Refining a minibinder against a multi-ubiquitin domain-containing protein

The target was a multi-ubiquitin domain-containing protein, or possibly one domain of it, and the starting design was a helical minibinder of 93 residues. All structures and outcomes described here were computed from models of the binding interface, and none was measured.

Target sequence: MTATQATTGTTKLATIVVNTKRHEWTEKKITYEQVVELAFPGQPYDPAGTLVEYSRGEGPDHSLRPGKDVPVKDGMVFDVEPANRS

Starting design: VMRMLRSLQRALRNYPEIAQALNAVEQVLRSDAPRDEAMRLVSDNLSRVQELAEQQLGRRDAMEAQREARRLHREIYKLINRIARARRRAAHQ

The design met the target with its third and fourth helices. On helix 3, Ser47 and Gln50 hydrogen-bonded to target Thr20, Glu51 formed a salt bridge with target Lys21, and Asp44 formed another with target Arg22. Binder Arg40 also lay against that arginine, despite their like charges.

Helix 4 presented basic side chains to the target's acidic ones. Binder Arg70 paired with target Glu81, Arg74 with target Glu53, Asp61 and Asp79, Lys78 with target Asp61, and Arg85 with target Glu58. Among these charges, binder His73 and Tyr77 rested on target Val17 and Val77. Each round made one or two substitutions in the running best, which at first was this design.

Round 1. After Ser47→Thr, modelled binding moved neither up nor down to any clear degree. The serine on helix 3 had made a backbone hydrogen bond with target Thr20. Threonine kept the hydroxyl group and made two hydrogen bonds to that residue, while binder Ser43 gained one to its backbone. The extra bonds brought no evident advantage, and the starting design remained the running best.

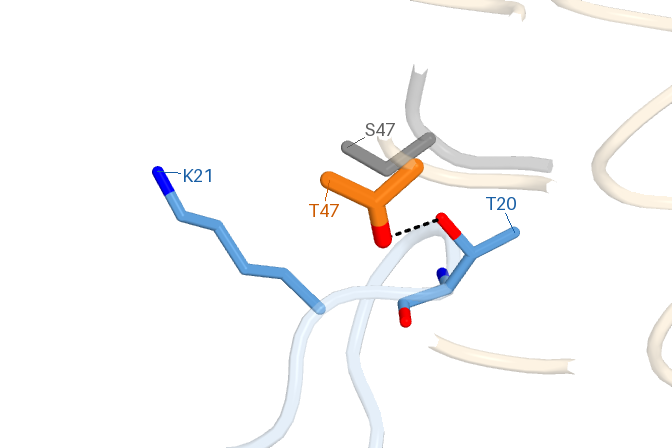
Ser47→Thr beside target Thr20 and Lys21, with the old side chain in gray, the new one in orange and the target's residues in blue. Only one of the repeated predictions is pictured each time, with dashes for its possible hydrogen bonds; the text goes by what most predictions agree on, which may be fewer bonds.

Round 2. With Arg40→Trp and Arg67→Val, the predicted interface was likely worse than that of the running best. Binder Arg40 had leaned on target Arg22, and Arg67 on target Glu81. The variant could not be placed reliably on the target, so its contacts were unknown. Removing a like-charge pairing might have seemed helpful, but any benefit was not enough to carry this pair, which was dropped.

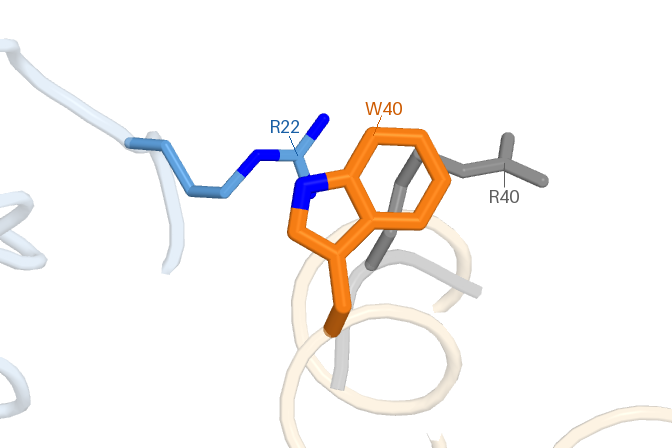
Arg40→Trp beside target Arg22.

Round 3. According to the prediction, the Lys78→Thr variant bound the target worse than the running best. The lysine had reached from helix 4 to form a salt bridge with target Asp61 and a hydrogen bond to the backbone of target Gly59. Without it, no dependable binding arrangement emerged. Threonine is short and uncharged, so it probably could not replace that hold on the target's loop. Lysine stayed.

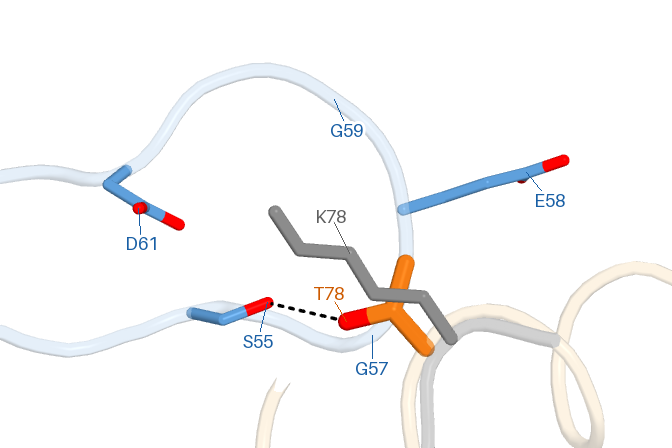
Lys78→Thr with target Glu58, Gly59 and Asp61.

Round 4. Following Arg67→Asn and Asn81→Ser, predicted binding was essentially unaltered. The shorter Asn67 only grazed target Glu81, and binder position 81 shifted its contact from target Glu58 to Gly57. Binder Tyr77 gained contacts with target Ser55 and Arg56, including a hydrogen bond to the latter's backbone. Gains and losses may have cancelled, and neither substitution was kept.

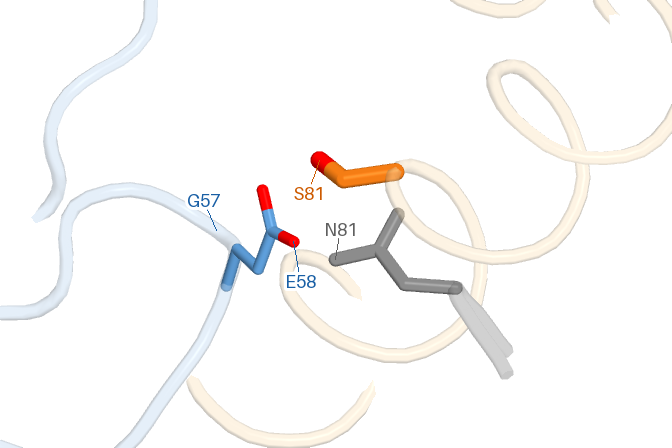
Asn81→Ser beside target Gly57 and Glu58.

Round 5. After Glu68→Ala and Asn81→Glu, binding moved upward in the model. Binder position 68 had no steady contact with the target before or after. Binder Asn81 had rested on target Glu58, whereas the new glutamate only brushed target Gly57. Elsewhere, binder Ser43 and Tyr77 gained hydrogen bonds to the target backbone at Thr20 and Arg56 respectively, and Tyr77 met target Ser55, while binder Glu51 lost its salt bridge to target Lys21. The benefit may have come from this resettling, though the round could not assign it to either substitution. Both were carried forward.

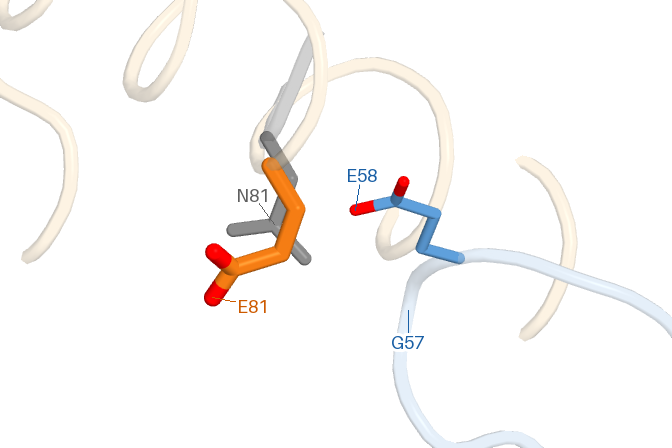
Asn81→Glu beside target Gly57 and Glu58.

Round 6. For Ser47→Pro with Lys78→Tyr, the computed interface was likely far worse than that of the running best. Binder Ser47 had lightly touched target Thr20 and Lys21, and Lys78 had paired with target Asp61. The variant found no trustworthy placement and was discarded. Proline tends to disrupt a helix, and tyrosine lacks lysine's charge, so either could have done harm.

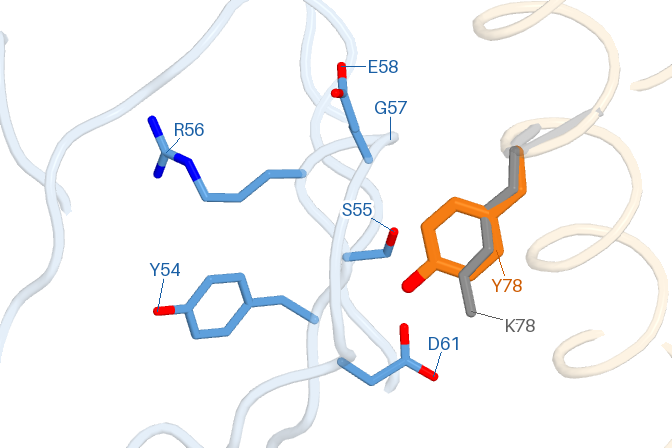
Lys78→Tyr, with the variant laid onto the earlier design's pose, near target Ser55, Glu58 and Asp61.

Round 7. The variant carrying Arg70→Glu and Lys78→Tyr was predicted to bind far worse than the running best. Binder Arg70 had lain against target Asn19 and paired with target Glu81, and Lys78 had again been the partner of target Asp61. The model could not settle on a complex. Reversing one positive charge and removing another probably suited this acidic surface poorly, and neither change was retained.

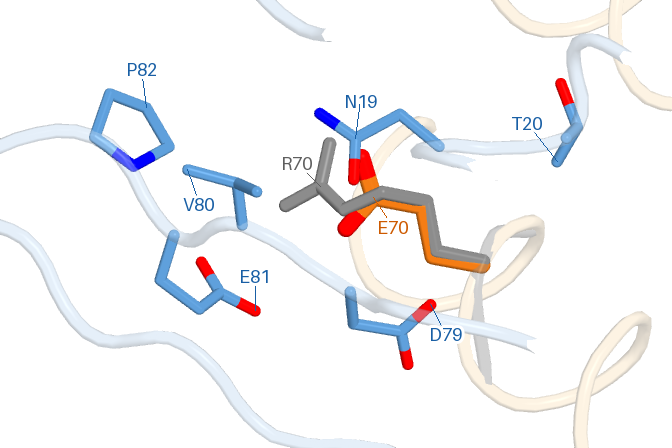
Arg70→Glu, with the variant laid onto the earlier design's pose, near target Asn19, Asp79 and Glu81.

Round 8. Following Ser43→Lys and Tyr77→His, modelled binding was reduced. Binder Lys43 lay against target Val17 and Thr20 but gave up the serine's hydrogen bond. Binder Tyr77 had spanned target Ser55 to Gly57 and Gly75 to Val77, hydrogen-bonding to the backbone of Arg56 and Gly57; the smaller histidine reached only target Val77. Binder Asp44 also lost its salt bridge to target Arg22, and Gln50 its hydrogen bond to target Asn19. Both helices thus gave up contacts, and the pair was rejected.

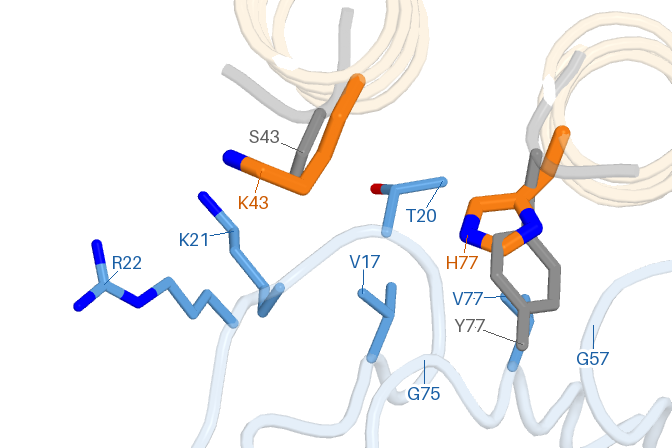
Tyr77→His and Ser43→Lys with target Val17, Thr20, Arg22 and Val77.

Round 9. After Arg35→Phe and Arg70→Lys, binding moved sharply downward in the model. Binder Arg35 had formed a salt bridge with target Asp74, as Arg70 had with target Glu81, and the variant's position on the target was uncertain. Phenylalanine removed one charge, while lysine kept the other but lacked arginine's broad hydrogen-bonding group. Either loss might have mattered, and both arginines stayed.

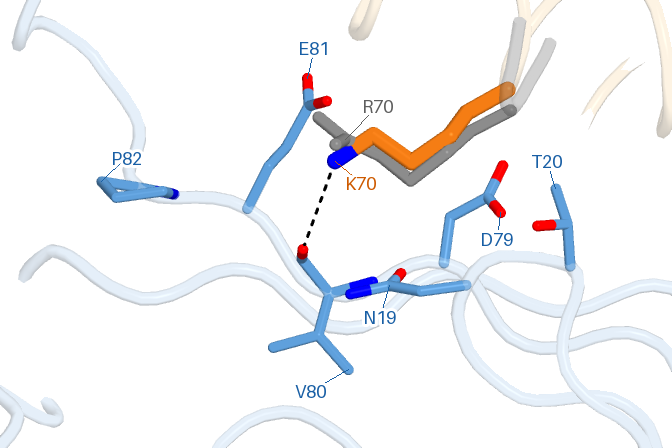
Arg70→Lys near target Asn19, Asp79 and Glu81.

Round 10. With Tyr77→Asn and Lys78→Gln, the predicted interface was likely far worse than that of the running best. These neutral amides replaced a broadly contacting ring and the charged partner of target Asp61, and no reliable complex was obtained. The result agreed with earlier setbacks involving these binder positions, without separating their contributions. The running best was unchanged.

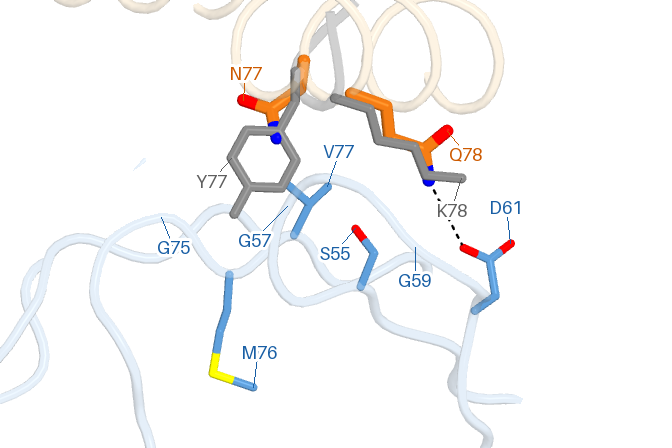
Tyr77→Asn and Lys78→Gln with target Ser55, Gly57, Asp61 and Val77.

Round 11. According to the prediction, the His73→Thr variant bound far better than the running best. The histidine on helix 4 had touched target Val17, Thr20 and Val77, whereas threonine touched only Thr20. Binder Tyr77 now reached target Val17, giving up its contact with target Ser55 and its hydrogen bond to Arg56. Binder Ser43 switched its hydrogen bond from target Thr20 to Arg22. A plausible reading is that the smaller side chain let the helices sit more comfortably, even though it touched less of the target itself. Thr73 was carried forward.

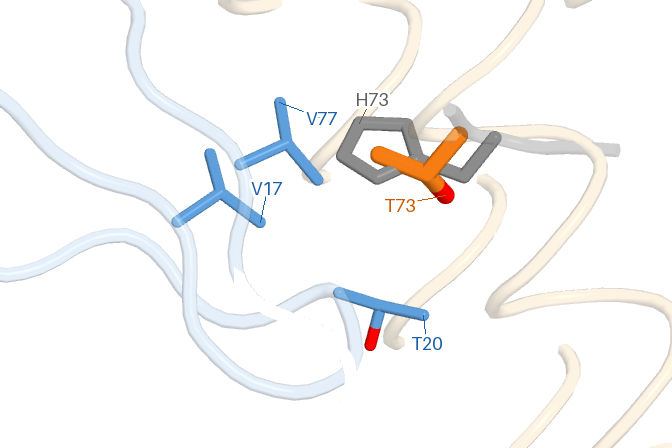
His73→Thr beside target Val17, Thr20 and Val77.

Round 12. Following Glu81→Asn, which restored the binder's original residue, predicted binding was reduced. The glutamate had skimmed target Gly57 and Glu58, and the asparagine skimmed target Gly57 and Gly75. This single change supported a role for glutamate in the gain of round 5, although such faint contacts did not explain why. Glutamate stayed.

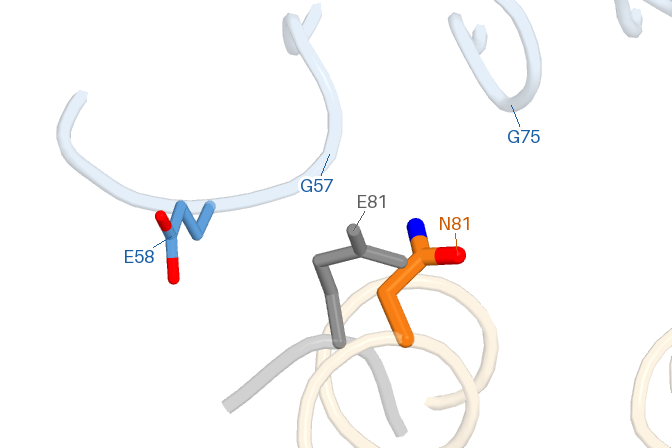
Glu81→Asn near target Gly57, Glu58 and Gly75.

Round 13. After Ser7→Ala and Glu81→Asn, modelled binding moved downward. Binder position 7, on helix 1, had no steady target contact in either form. This time Asn81 hydrogen-bonded to the backbone of target Gly57 and rested on target Glu58, engaging more than glutamate had. The contacts again failed to account for the outcome, and neither substitution was kept.

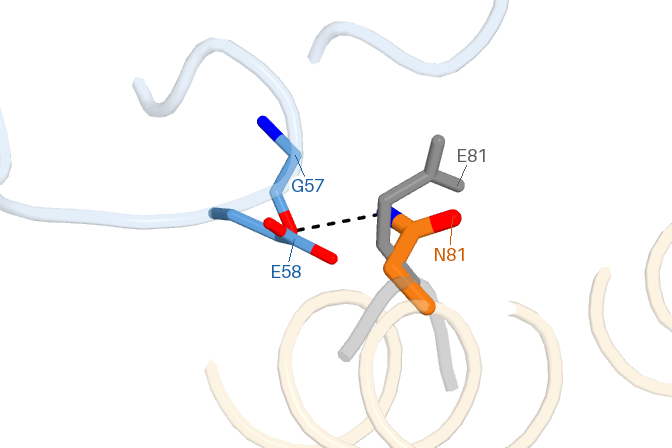
Glu81→Asn beside target Gly57 and Glu58.

Round 14. For Pro34→Ala with Leu46→Phe, the computed interface was likely better than that of the running best. Binder position 34 lay in a loop, without steady target contact before or after. On helix 3, Leu46 had scarcely reached target Thr20, while the larger phenylalanine settled against it. Fuller packing there was a reasonable explanation, but an indirect effect of the loop change could not be excluded. Both entered the running best.

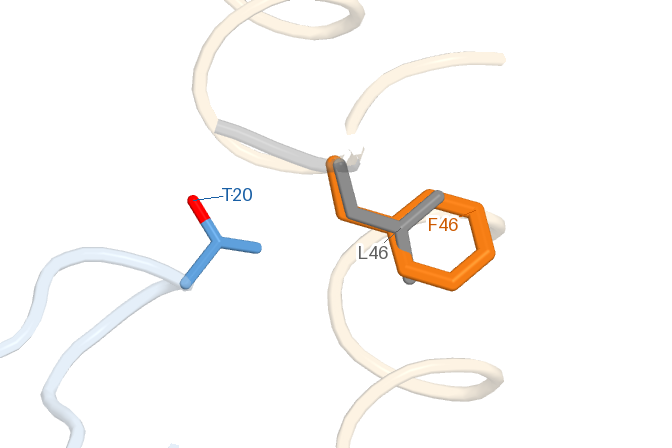
Leu46→Phe beside target Thr20.

Round 15. The variant carrying Arg35→Asp and Ala69→Tyr was predicted to bind far worse than the running best. Binder Asp35 lost the arginine's salt bridge to target Asp74, and Tyr69 pressed on target Thr20, which alanine had only grazed. Binder Ser47 gained hydrogen bonds to that threonine, Arg67 met target Glu81, and Asp36 no longer sat near the like charge of target Asp74. However, binder Ser43 and Asp44 both lost their bonds to target Arg22. The losses apparently outweighed the gains, and the pair was dropped.

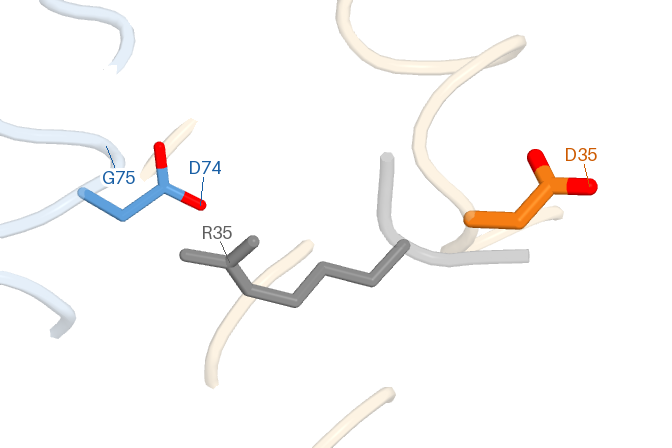
Arg35→Asp near target Asp74 and Gly75.

Round 16. Following Asp44→Leu and Phe46→His, predicted binding was greatly reduced. Binder Asp44 had paired with target Arg22, and Phe46 had rested against target Thr20. The variant could not be positioned with confidence. Leucine cannot form a salt bridge, and histidine is smaller and more polar than phenylalanine, so both may have contributed. Neither was adopted.

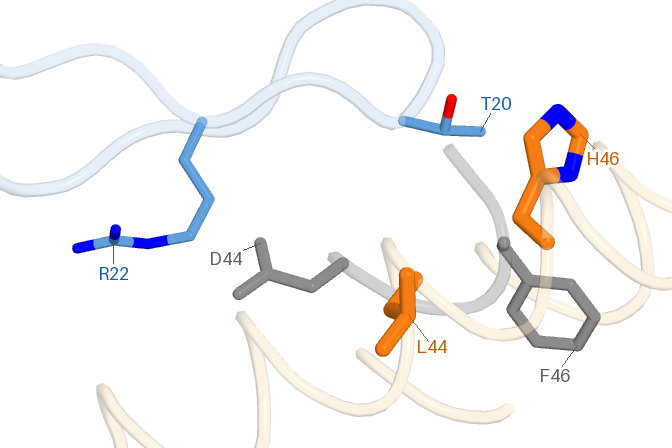
Phe46→His and Asp44→Leu with target Thr20 and Arg22.

The best design overall came from round 14 and was predicted to bind far better than the start, with a confidently modelled interface. It carried Pro34→Ala, Leu46→Phe, Glu68→Ala, His73→Thr and Asn81→Glu.

Final design: VMRMLRSLQRALRNYPEIAQALNAVEQVLRSDAARDEAMRLVSDNFSRVQELAEQQLGRRDAMEAQRAARRLTREIYKLIERIARARRRAAHQ

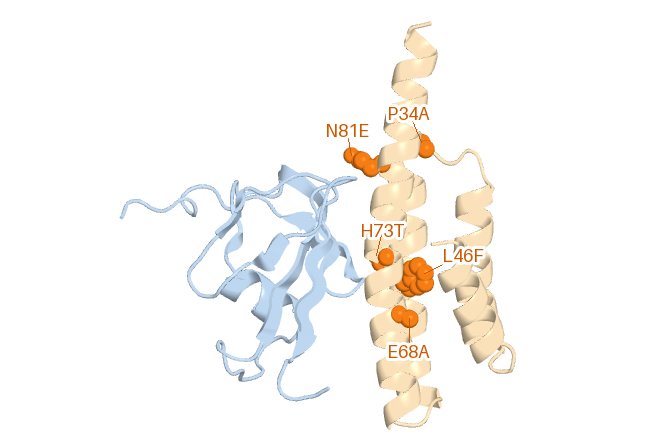
The whole final complex, with the target in pale blue, the binder in pale orange and the side chains that differ from the start as orange spheres.

On helix 4, the predictions favored long, positive side chains facing the target's acids: binder Arg67 and Arg70 at target Glu81, Arg74 at target Glu53, Asp61 and Asp79, Lys78 at target Asp61, and Arg85 at target Glu58. Of these, only Lys78 was tested alone; Arg74 and Arg85 were never varied, and Arg67 was replaced in one pair without clear cost. The same helix did best with a large aromatic at 77 over the target's valines, a compact threonine at 73, and glutamate over asparagine at 81.

On helix 3, the favored design paired Arg35 with target Asp74, Ser43 and Asp44 with target Arg22, and Glu51 with target Lys21, while Phe46, Ser47 and Gln50 gathered around target Thr20. The predictions argued against histidine at binder position 73 and against giving up Lys78. Less directly, since the evidence came from paired substitutions, they also disfavored shrinking Tyr77, replacing Arg35, Asp44 or Arg70, and placing proline within helix 3.